Side-chain swaps in a minibinder against NrdI

The target is the NrdI protein from Lactobacillales: MKIVYFTVTGQTKRFIKKLGSNYEYFEIDAANPFFEVNDPFVLITPTYDKQITEPINDFLEYQNNSHYLKGIVGTGNRNFAELFIFTAKNLSYEYHVPLIYAFEFNGTPTDVSNFKKAVKELESKGH

The starting minibinder is: LEEVERETRRIAEEVPDPQEAARRAAQLLKENGATREAFEVMRRTLHELDPELNLLFQIAVFN

Predicted starting complex, target first:
Amino acid sequence: MKIVYFTVTGQTKRFIKKLGSNYEYFEIDAANPFFEVNDPFVLITPTYDKQITEPINDFLEYQNNSHYLKGIVGTGNRNFAELFIFTAKNLSYEYHVPLIYAFEFNGTPTDVSNFKKAVKELESKGH
Amino acid sequence: LEEVERETRRIAEEVPDPQEAARRAAQLLKENGATREAFEVMRRTLHELDPELNLLFQIAVFN
Repeated sequence: MKIVYFTVTGQTKRFIKKLGSNYEYFEIDAANPFFEVNDPFVLITPTYDKQITEPINDFLEYQNNSHYLKGIVGTGNRNFAELFIFTAKNLSYEYHVPLIYAFEFNGTPTDVSNFKKAVKELESKGH
Repeated sequence: LEEVERETRRIAEEVPDPQEAARRAAQLLKENGATREAFEVMRRTLHELDPELNLLFQIAVFN
């Protein structure tokens, strides 16, 4: 499974570094989101309003990218109640793919372990 | 939600340090139950006054 991610302040990238060499990673660049991922992937997104996260939609609508999207992972702040991971929730709804995991900020070692389990389960169910 | 808009505007206009203003706005959102409606009112208000402050606000909330 490939991993595509977006980051605003680098927190999502810090989580990516914790995952290590287990996956192939692709960053959505806000200035140039137009690249192809022609293999199944999971998207990791932080939580911000659509104006800030619009490059994610630009990437997913480019060529066949949305066809290969298999799951969404969100990071946010649980202290903000119904606002927790609304970006990931909205994308999961819009693209009809499961929200497979959620964590806070740049994640913990437990989040790394649980993320790997969630991706593994997604691979076994989606196949 | 008119009171949330007024308090948001007051924070943006009266707090000179933008990071402190953003932190106070994030706390105001939490005090109002972190509802979608309160967030949208605050986001629109801050963006109208200062788009950079709106970004700092969302960083304070979600980061």

Every structure and binding effect described here is computed, not measured.

What happens when the binder's Ala34, in a loop, is swapped to Leu?

Prediction: The swap is expected to weaken binding. Ala34 rests against the target's Phe80, whereas the Leu mutant cannot be placed reliably on the target. There may be room for little more than a methyl group beside that ring. The starting sequence remains the working design, on which the next mutant is built.

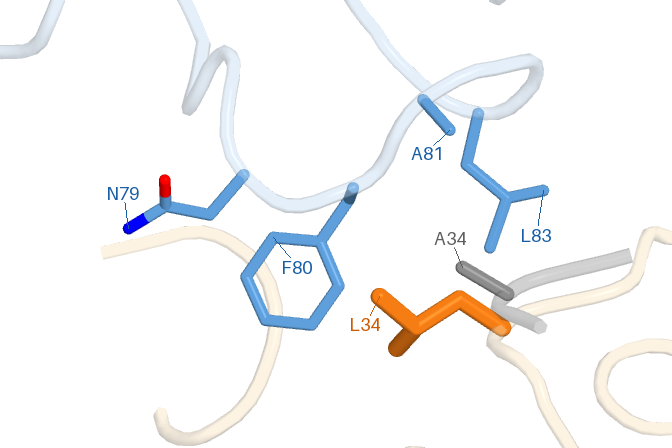
Ala34 to Leu, with the old side chain gray, the new one orange, and target residues, including Phe80 and Leu83, blue. In every panel, a dashed line is a polar contact in that particular model; the text counts only contacts that most of the models share.

What does Val61 to Ala do in the binder's fourth helix?

Prediction: It strengthens modelled binding, and this mutant becomes the working design. Ala keeps both the backbone hydrogen bond to the target's Asn77 and the contact with its Phe80. The binder's Phe62 now also reaches Phe80, although its Arg36 loses contact with target Phe86. Trimming the branched side chain may let the helix settle closer, and Ala generally suits helices better than Val.

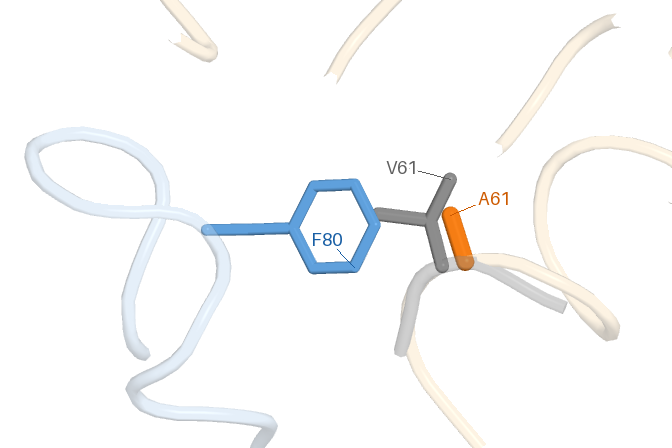
Val61 to Ala beside the target's Phe80.

How does Lys30 to Arg, in the binder's second helix, compare?

Prediction: This mutant is a poorer predicted binder, so Lys30 stays. Both positively charged side chains lie against the target's Phe80. Farther away, binder Asn63 gives up its hydrogen bond and packing with target Thr9 and bonds to the backbone of target Thr47, while binder Leu55 meets target Tyr48. The new contacts may not repay the loss at Thr9.

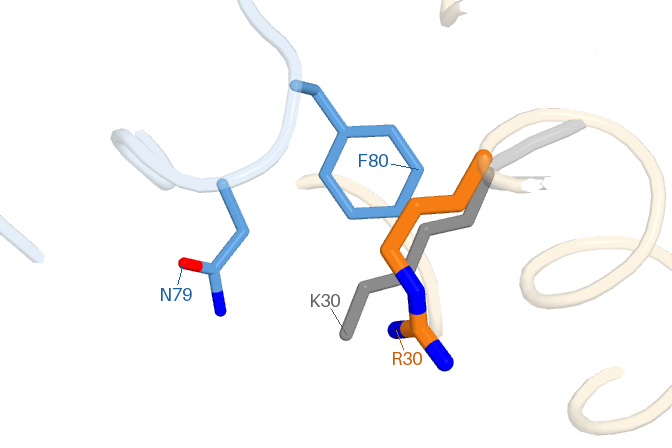
Lys30 to Arg near the target's Asn79 and Phe80.

What if the binder takes Ala34 to Gln in the loop and Arg36 to Lys in the third helix?

Prediction: The pair greatly destabilizes the modelled complex and is dropped. Ala34 touches target Phe80, and the backbone of Arg36 hydrogen-bonds to target Glu82, but the mutant has no dependable bound arrangement. Lys has the same backbone groups as Arg, so crowding at position 34 is plausible, though the two effects are not separated.

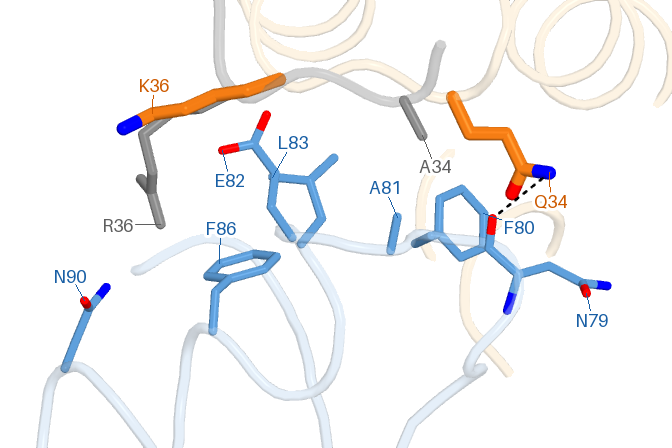
Ala34 to Gln and Arg36 to Lys, with target residues including Phe80, Glu82 and Phe86.

What comes of pairing Leu29 to Phe in the binder's second helix with Ala61 to Glu in its fourth?

Prediction: Computed binding is much weaker, and neither swap is kept. Leu29 contacts the target's Phe80 and Leu83, and Ala61 also meets Phe80. How the mutant would sit is uncertain. A bulky ring, a charge beside a nonpolar surface, or both could spoil the fit.

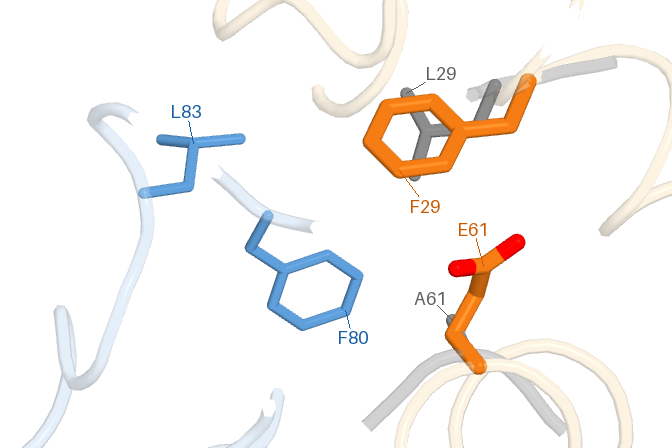
Leu29 to Phe and Ala61 to Glu around the target's Phe80 and Leu83.

In the binder's third helix, what is the effect of Phe39 to Leu?

Prediction: The swap is predicted to be very harmful, so Phe39 stays. Its ring spans the target's Asp49, Leu83 and Phe86, and no convincing complex emerges with Leu. Being hydrophobic appears insufficient here, since Leu lacks the reach and broad, flat face of Phe.

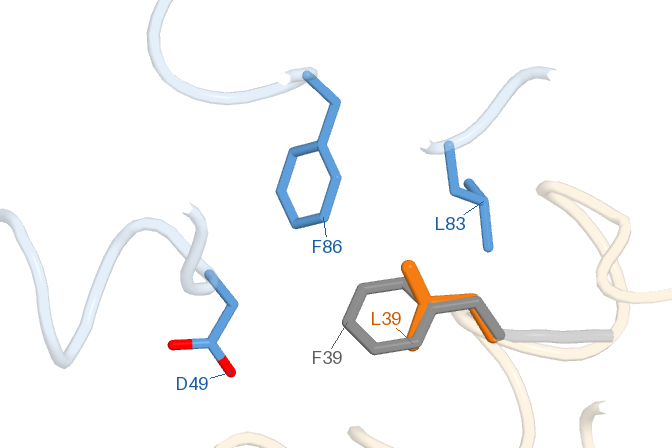
Phe39 to Leu among the target's Asp49, Leu83 and Phe86.

How does the binder fare with Gln58 to Ser in its fourth helix?

Prediction: It is a far poorer predicted binder, and Gln58 is retained. Gln lies against the target's Tyr48 and Asp49 and hydrogen-bonds to both the backbone and side chain of Asp49. The mutant's placement is unresolved. Ser is also polar, but probably too short to bridge the same gap.

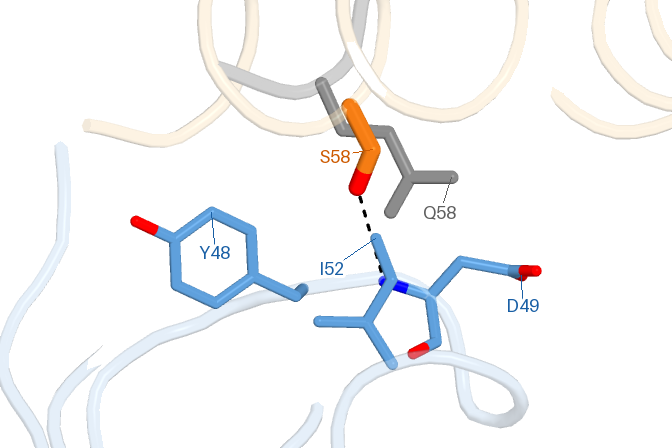
Gln58 to Ser with the target's Tyr48, Asp49 and Ile52.

What follows from the binder swap Ala61 to Gln on its own?

Prediction: It is expected to weaken binding sharply and is set aside. Ala61 sits against target Phe80 with its backbone bonded to target Asn77, while the Gln mutant finds no reliable seat. Where the backbone comes this close to the target, even an uncharged side chain may be too long.

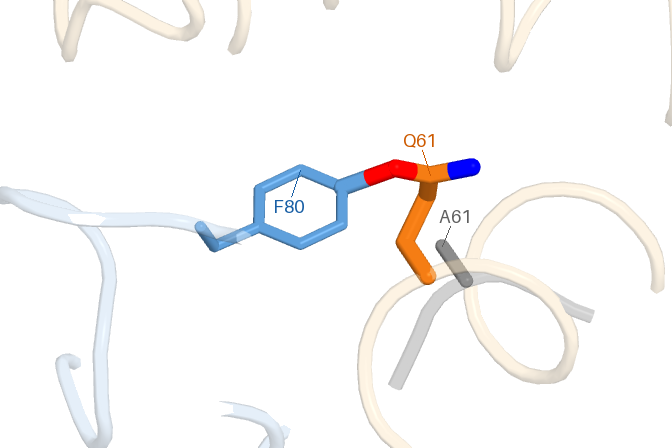
Ala61 to Gln next to the target's Phe80.

What about Ala26 to Leu in the binder's second helix?

Prediction: The swap is predicted to destabilize the complex severely, so Ala26 stays. Ala only grazes the target's Phe80, while Leu packs against it. That added contact does not explain the result. One possibility is that Leu crowds a ring already surrounded by other binder side chains.

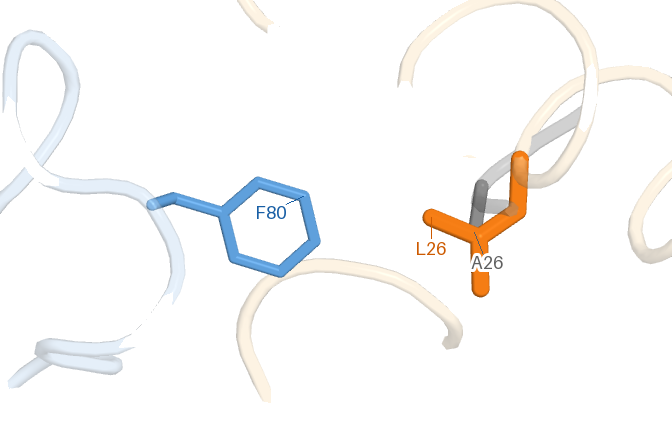
Ala26 to Leu and the target's Phe80.

How do the binder swaps Phe39 to Tyr and Ala61 to Val act together?

Prediction: They give a much poorer predicted binder and are not carried forward. The mutant's position is too uncertain to tell whether residue 39 still meets target Asp49, Leu83 and Phe86, or residue 61 target Asn77 and Phe80. Val undoes the earlier gain and Tyr adds a hydroxyl to a largely nonpolar site, but their shares are unknown.

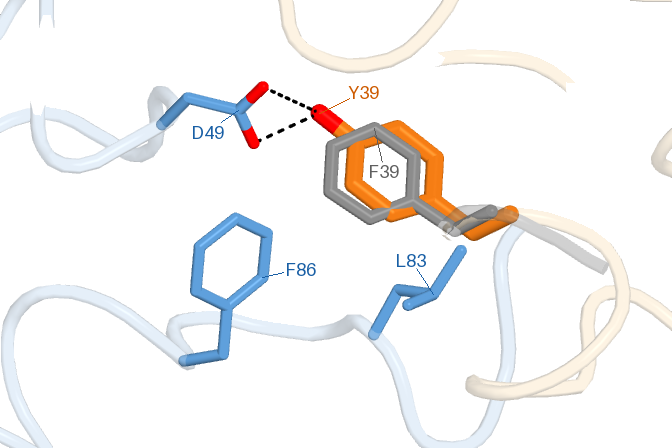
Phe39 to Tyr beside the target's Asp49, Leu83 and Phe86.

What does Ala34 to Glu do in the binder's loop?

Prediction: Modelled binding weakens greatly, and Ala34 stays. Its contact with target Phe80 gives way to a complex with no well-defined geometry. Charge may add to the cost, but Leu, Gln and Glu all appear in poorer mutants, which suggests size as the shared problem.

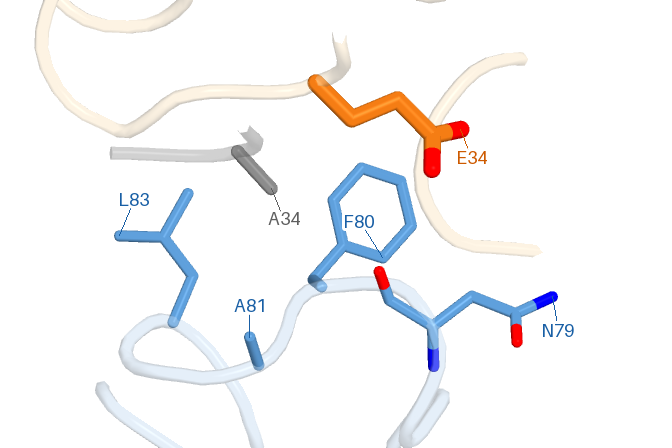
Ala34 to Glu near the target's Asn79, Phe80, Ala81 and Leu83.

What results from Glu37 to Ala in the binder's third helix together with Asn54 to Ser in its fourth?

Prediction: The pair is predicted to strengthen binding greatly, and both swaps enter the working design. Glu37 lies near the target's Glu82, another negative charge, and Asn54 hydrogen-bonds to target Asp49. Neither replacement makes a lasting target contact, while binder Arg36 regains target Phe86. Relief of charge repulsion could outweigh the lost hydrogen bond, but neither swap is tested alone.

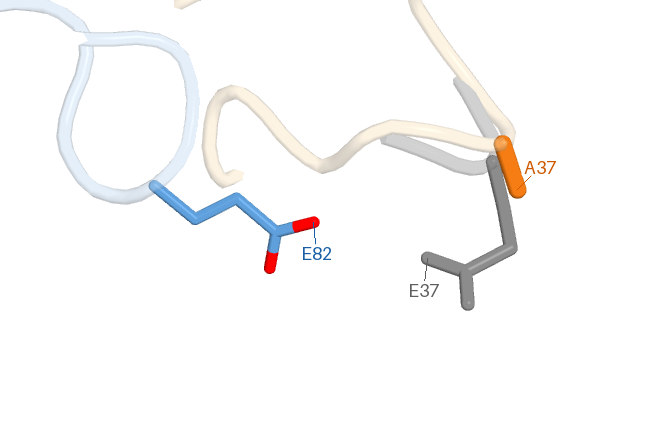
Glu37 to Ala with the target's Glu82.

What is the effect of Ala38 to Val in the binder's third helix?

Prediction: The swap is expected to be harmless, with no clear gain, so the working design stands. Neither residue steadily touches the target, which may be why extra bulk is tolerated right beside the binder's Phe39.

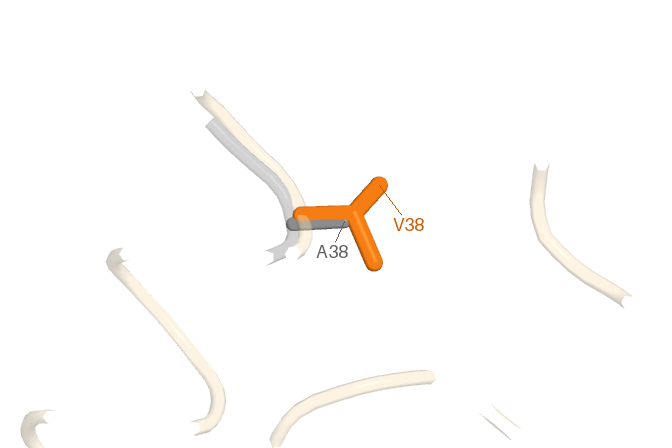
Ala38 to Val, with no target residue close enough to draw.

How does Phe62 to His, in the binder's fourth helix, turn out?

Prediction: It strongly destabilizes the computed complex, and Phe62 is kept. Phe nestles among the target's Thr47, Phe80, Leu83 and Phe86, whereas the His mutant has no trustworthy placement. A smaller, more polar ring probably fills this mostly hydrophobic site poorly and costs more to remove from water.

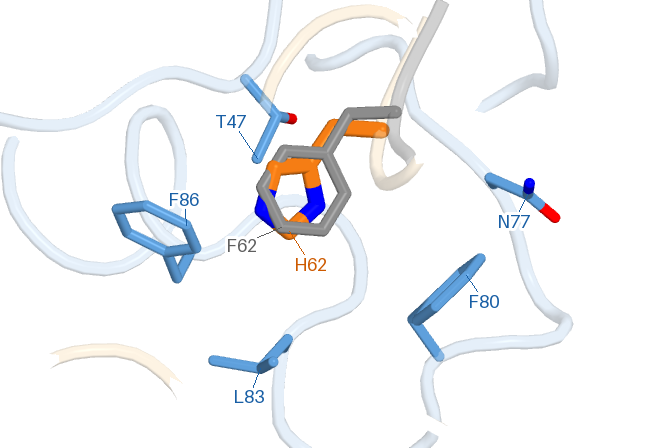
Phe62 to His among the target's Thr47, Asn77, Phe80, Leu83 and Phe86.

What happens with Leu56 to Gln in the same binder helix?

Prediction: Computed binding is about the same, and the swap is not adopted. Neither Leu nor Gln holds a contact with the target. Binder Arg36 slips off target Phe86, suggesting that this contact contributes little.

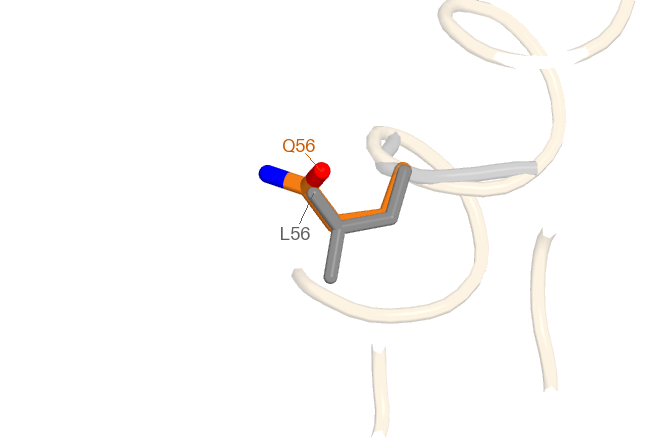
Leu56 to Gln, with no target residue in drawing range.

What does the binder loop swap Thr35 to Met bring?

Prediction: It is predicted to be very harmful, so Thr35 stays. Both residues only brush the target's Glu82 and Leu83, and the binder's Leu55 and Asn63 even gain contacts with target Tyr48. The contacts leave the loss unexplained, though Thr may help shape the turn into the third helix.

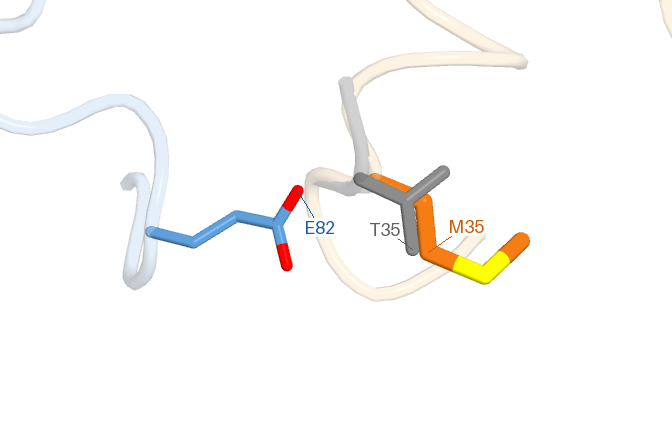
Thr35 to Met near the target's Glu82.

What if another binder loop takes Val15 to Thr and Pro16 to Gly?

Prediction: Modelled binding is essentially unchanged, and the working design stays as it is. Neither position engages the target before or after, which may explain why added polarity and flexibility matter little. Elsewhere, binder Asn63 picks up target Gln11 and binder Arg36 loses target Phe86.

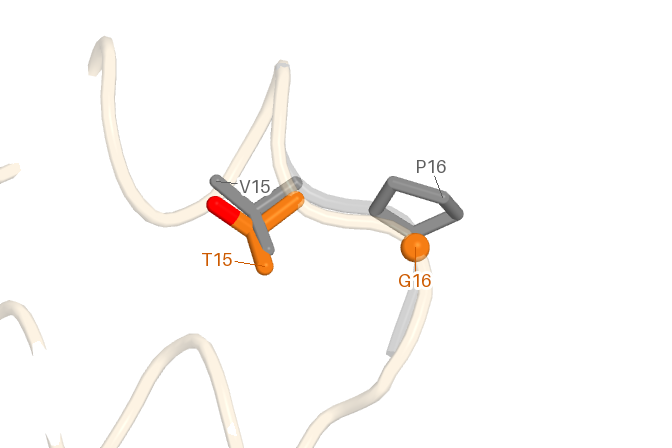
Val15 to Thr and Pro16 to Gly, with no target residue near enough to show.

How does the binder respond to Ala37 to Glu in its third helix plus Leu55 to Phe in its fourth?

Prediction: The pair is expected to weaken binding and is dropped. Phe55 packs against the target's Val8 and Ile52, which Leu only skims, but binder Ile59 loses target Tyr48. The restored Glu37 makes no steady target contact. Longer-range repulsion or a shift caused by the larger ring could be responsible.

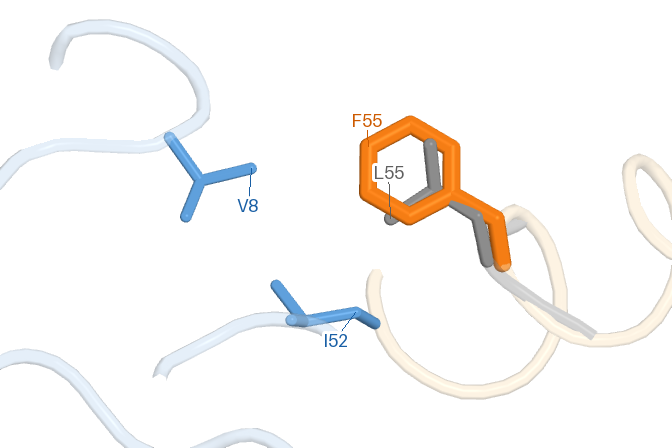
Leu55 to Phe beside the target's Val8 and Ile52.

What comes of Leu29 to Ala and Phe39 to His, in the binder's second and third helices?

Prediction: This mutant is a far poorer predicted binder and is not kept. Leu29 covers target Phe80 and Leu83, and Phe39 covers target Asp49, Leu83 and Phe86. With both replaced, no clear binding mode emerges. Each swap removes nonpolar surface around Leu83, so either or both may contribute.

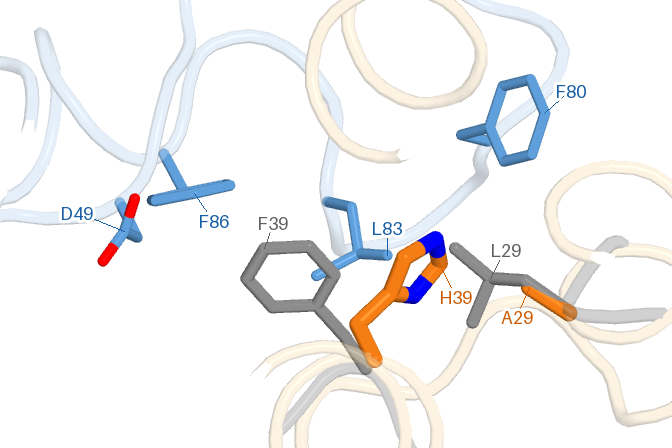
Leu29 to Ala and Phe39 to His, overlaid on the working design's pose, with the target's Asp49, Phe80, Leu83 and Phe86.

The best design overall carries Glu37 to Ala, Asn54 to Ser and Val61 to Ala. It is a far better predicted binder than the start, and its interface is modelled with confidence.

Its sequence is: LEEVERETRRIAEEVPDPQEAARRAAQLLKENGATRAAFEVMRRTLHELDPELSLLFQIAAFN

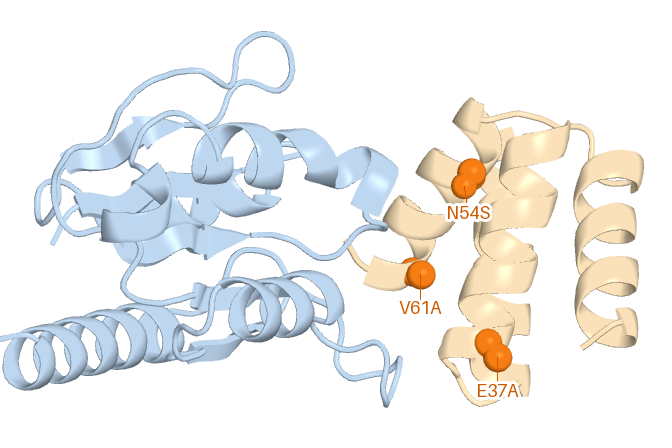
The final complex, with the target pale blue, the binder pale orange, and side chains that differ from the start as orange spheres.

The predictions favor a binder that covers the target's hydrophobic patch of Phe80, Leu83 and Phe86 with Phe39 and Phe62, supported by Leu29 and Lys30. They favor Ala at binder positions 26, 34 and 61, where larger side chains seem to crowd target Phe80. Polar anchors complete the interface: the binder's long Gln58 bonds to target Asp49, its Asn63 to target Thr9, and the backbones of its Arg36 and Ala61 to target Glu82 and Asn77, respectively.

The predictions also favor keeping the binder's Thr35 and pairing its Ala37 with Ser54, a combination that removes a negative charge near target Glu82. They argue against shrinking the two central Phe rings or making them polar, shortening Gln58, and adding bulk around target Phe80, even when that bulk creates a new contact.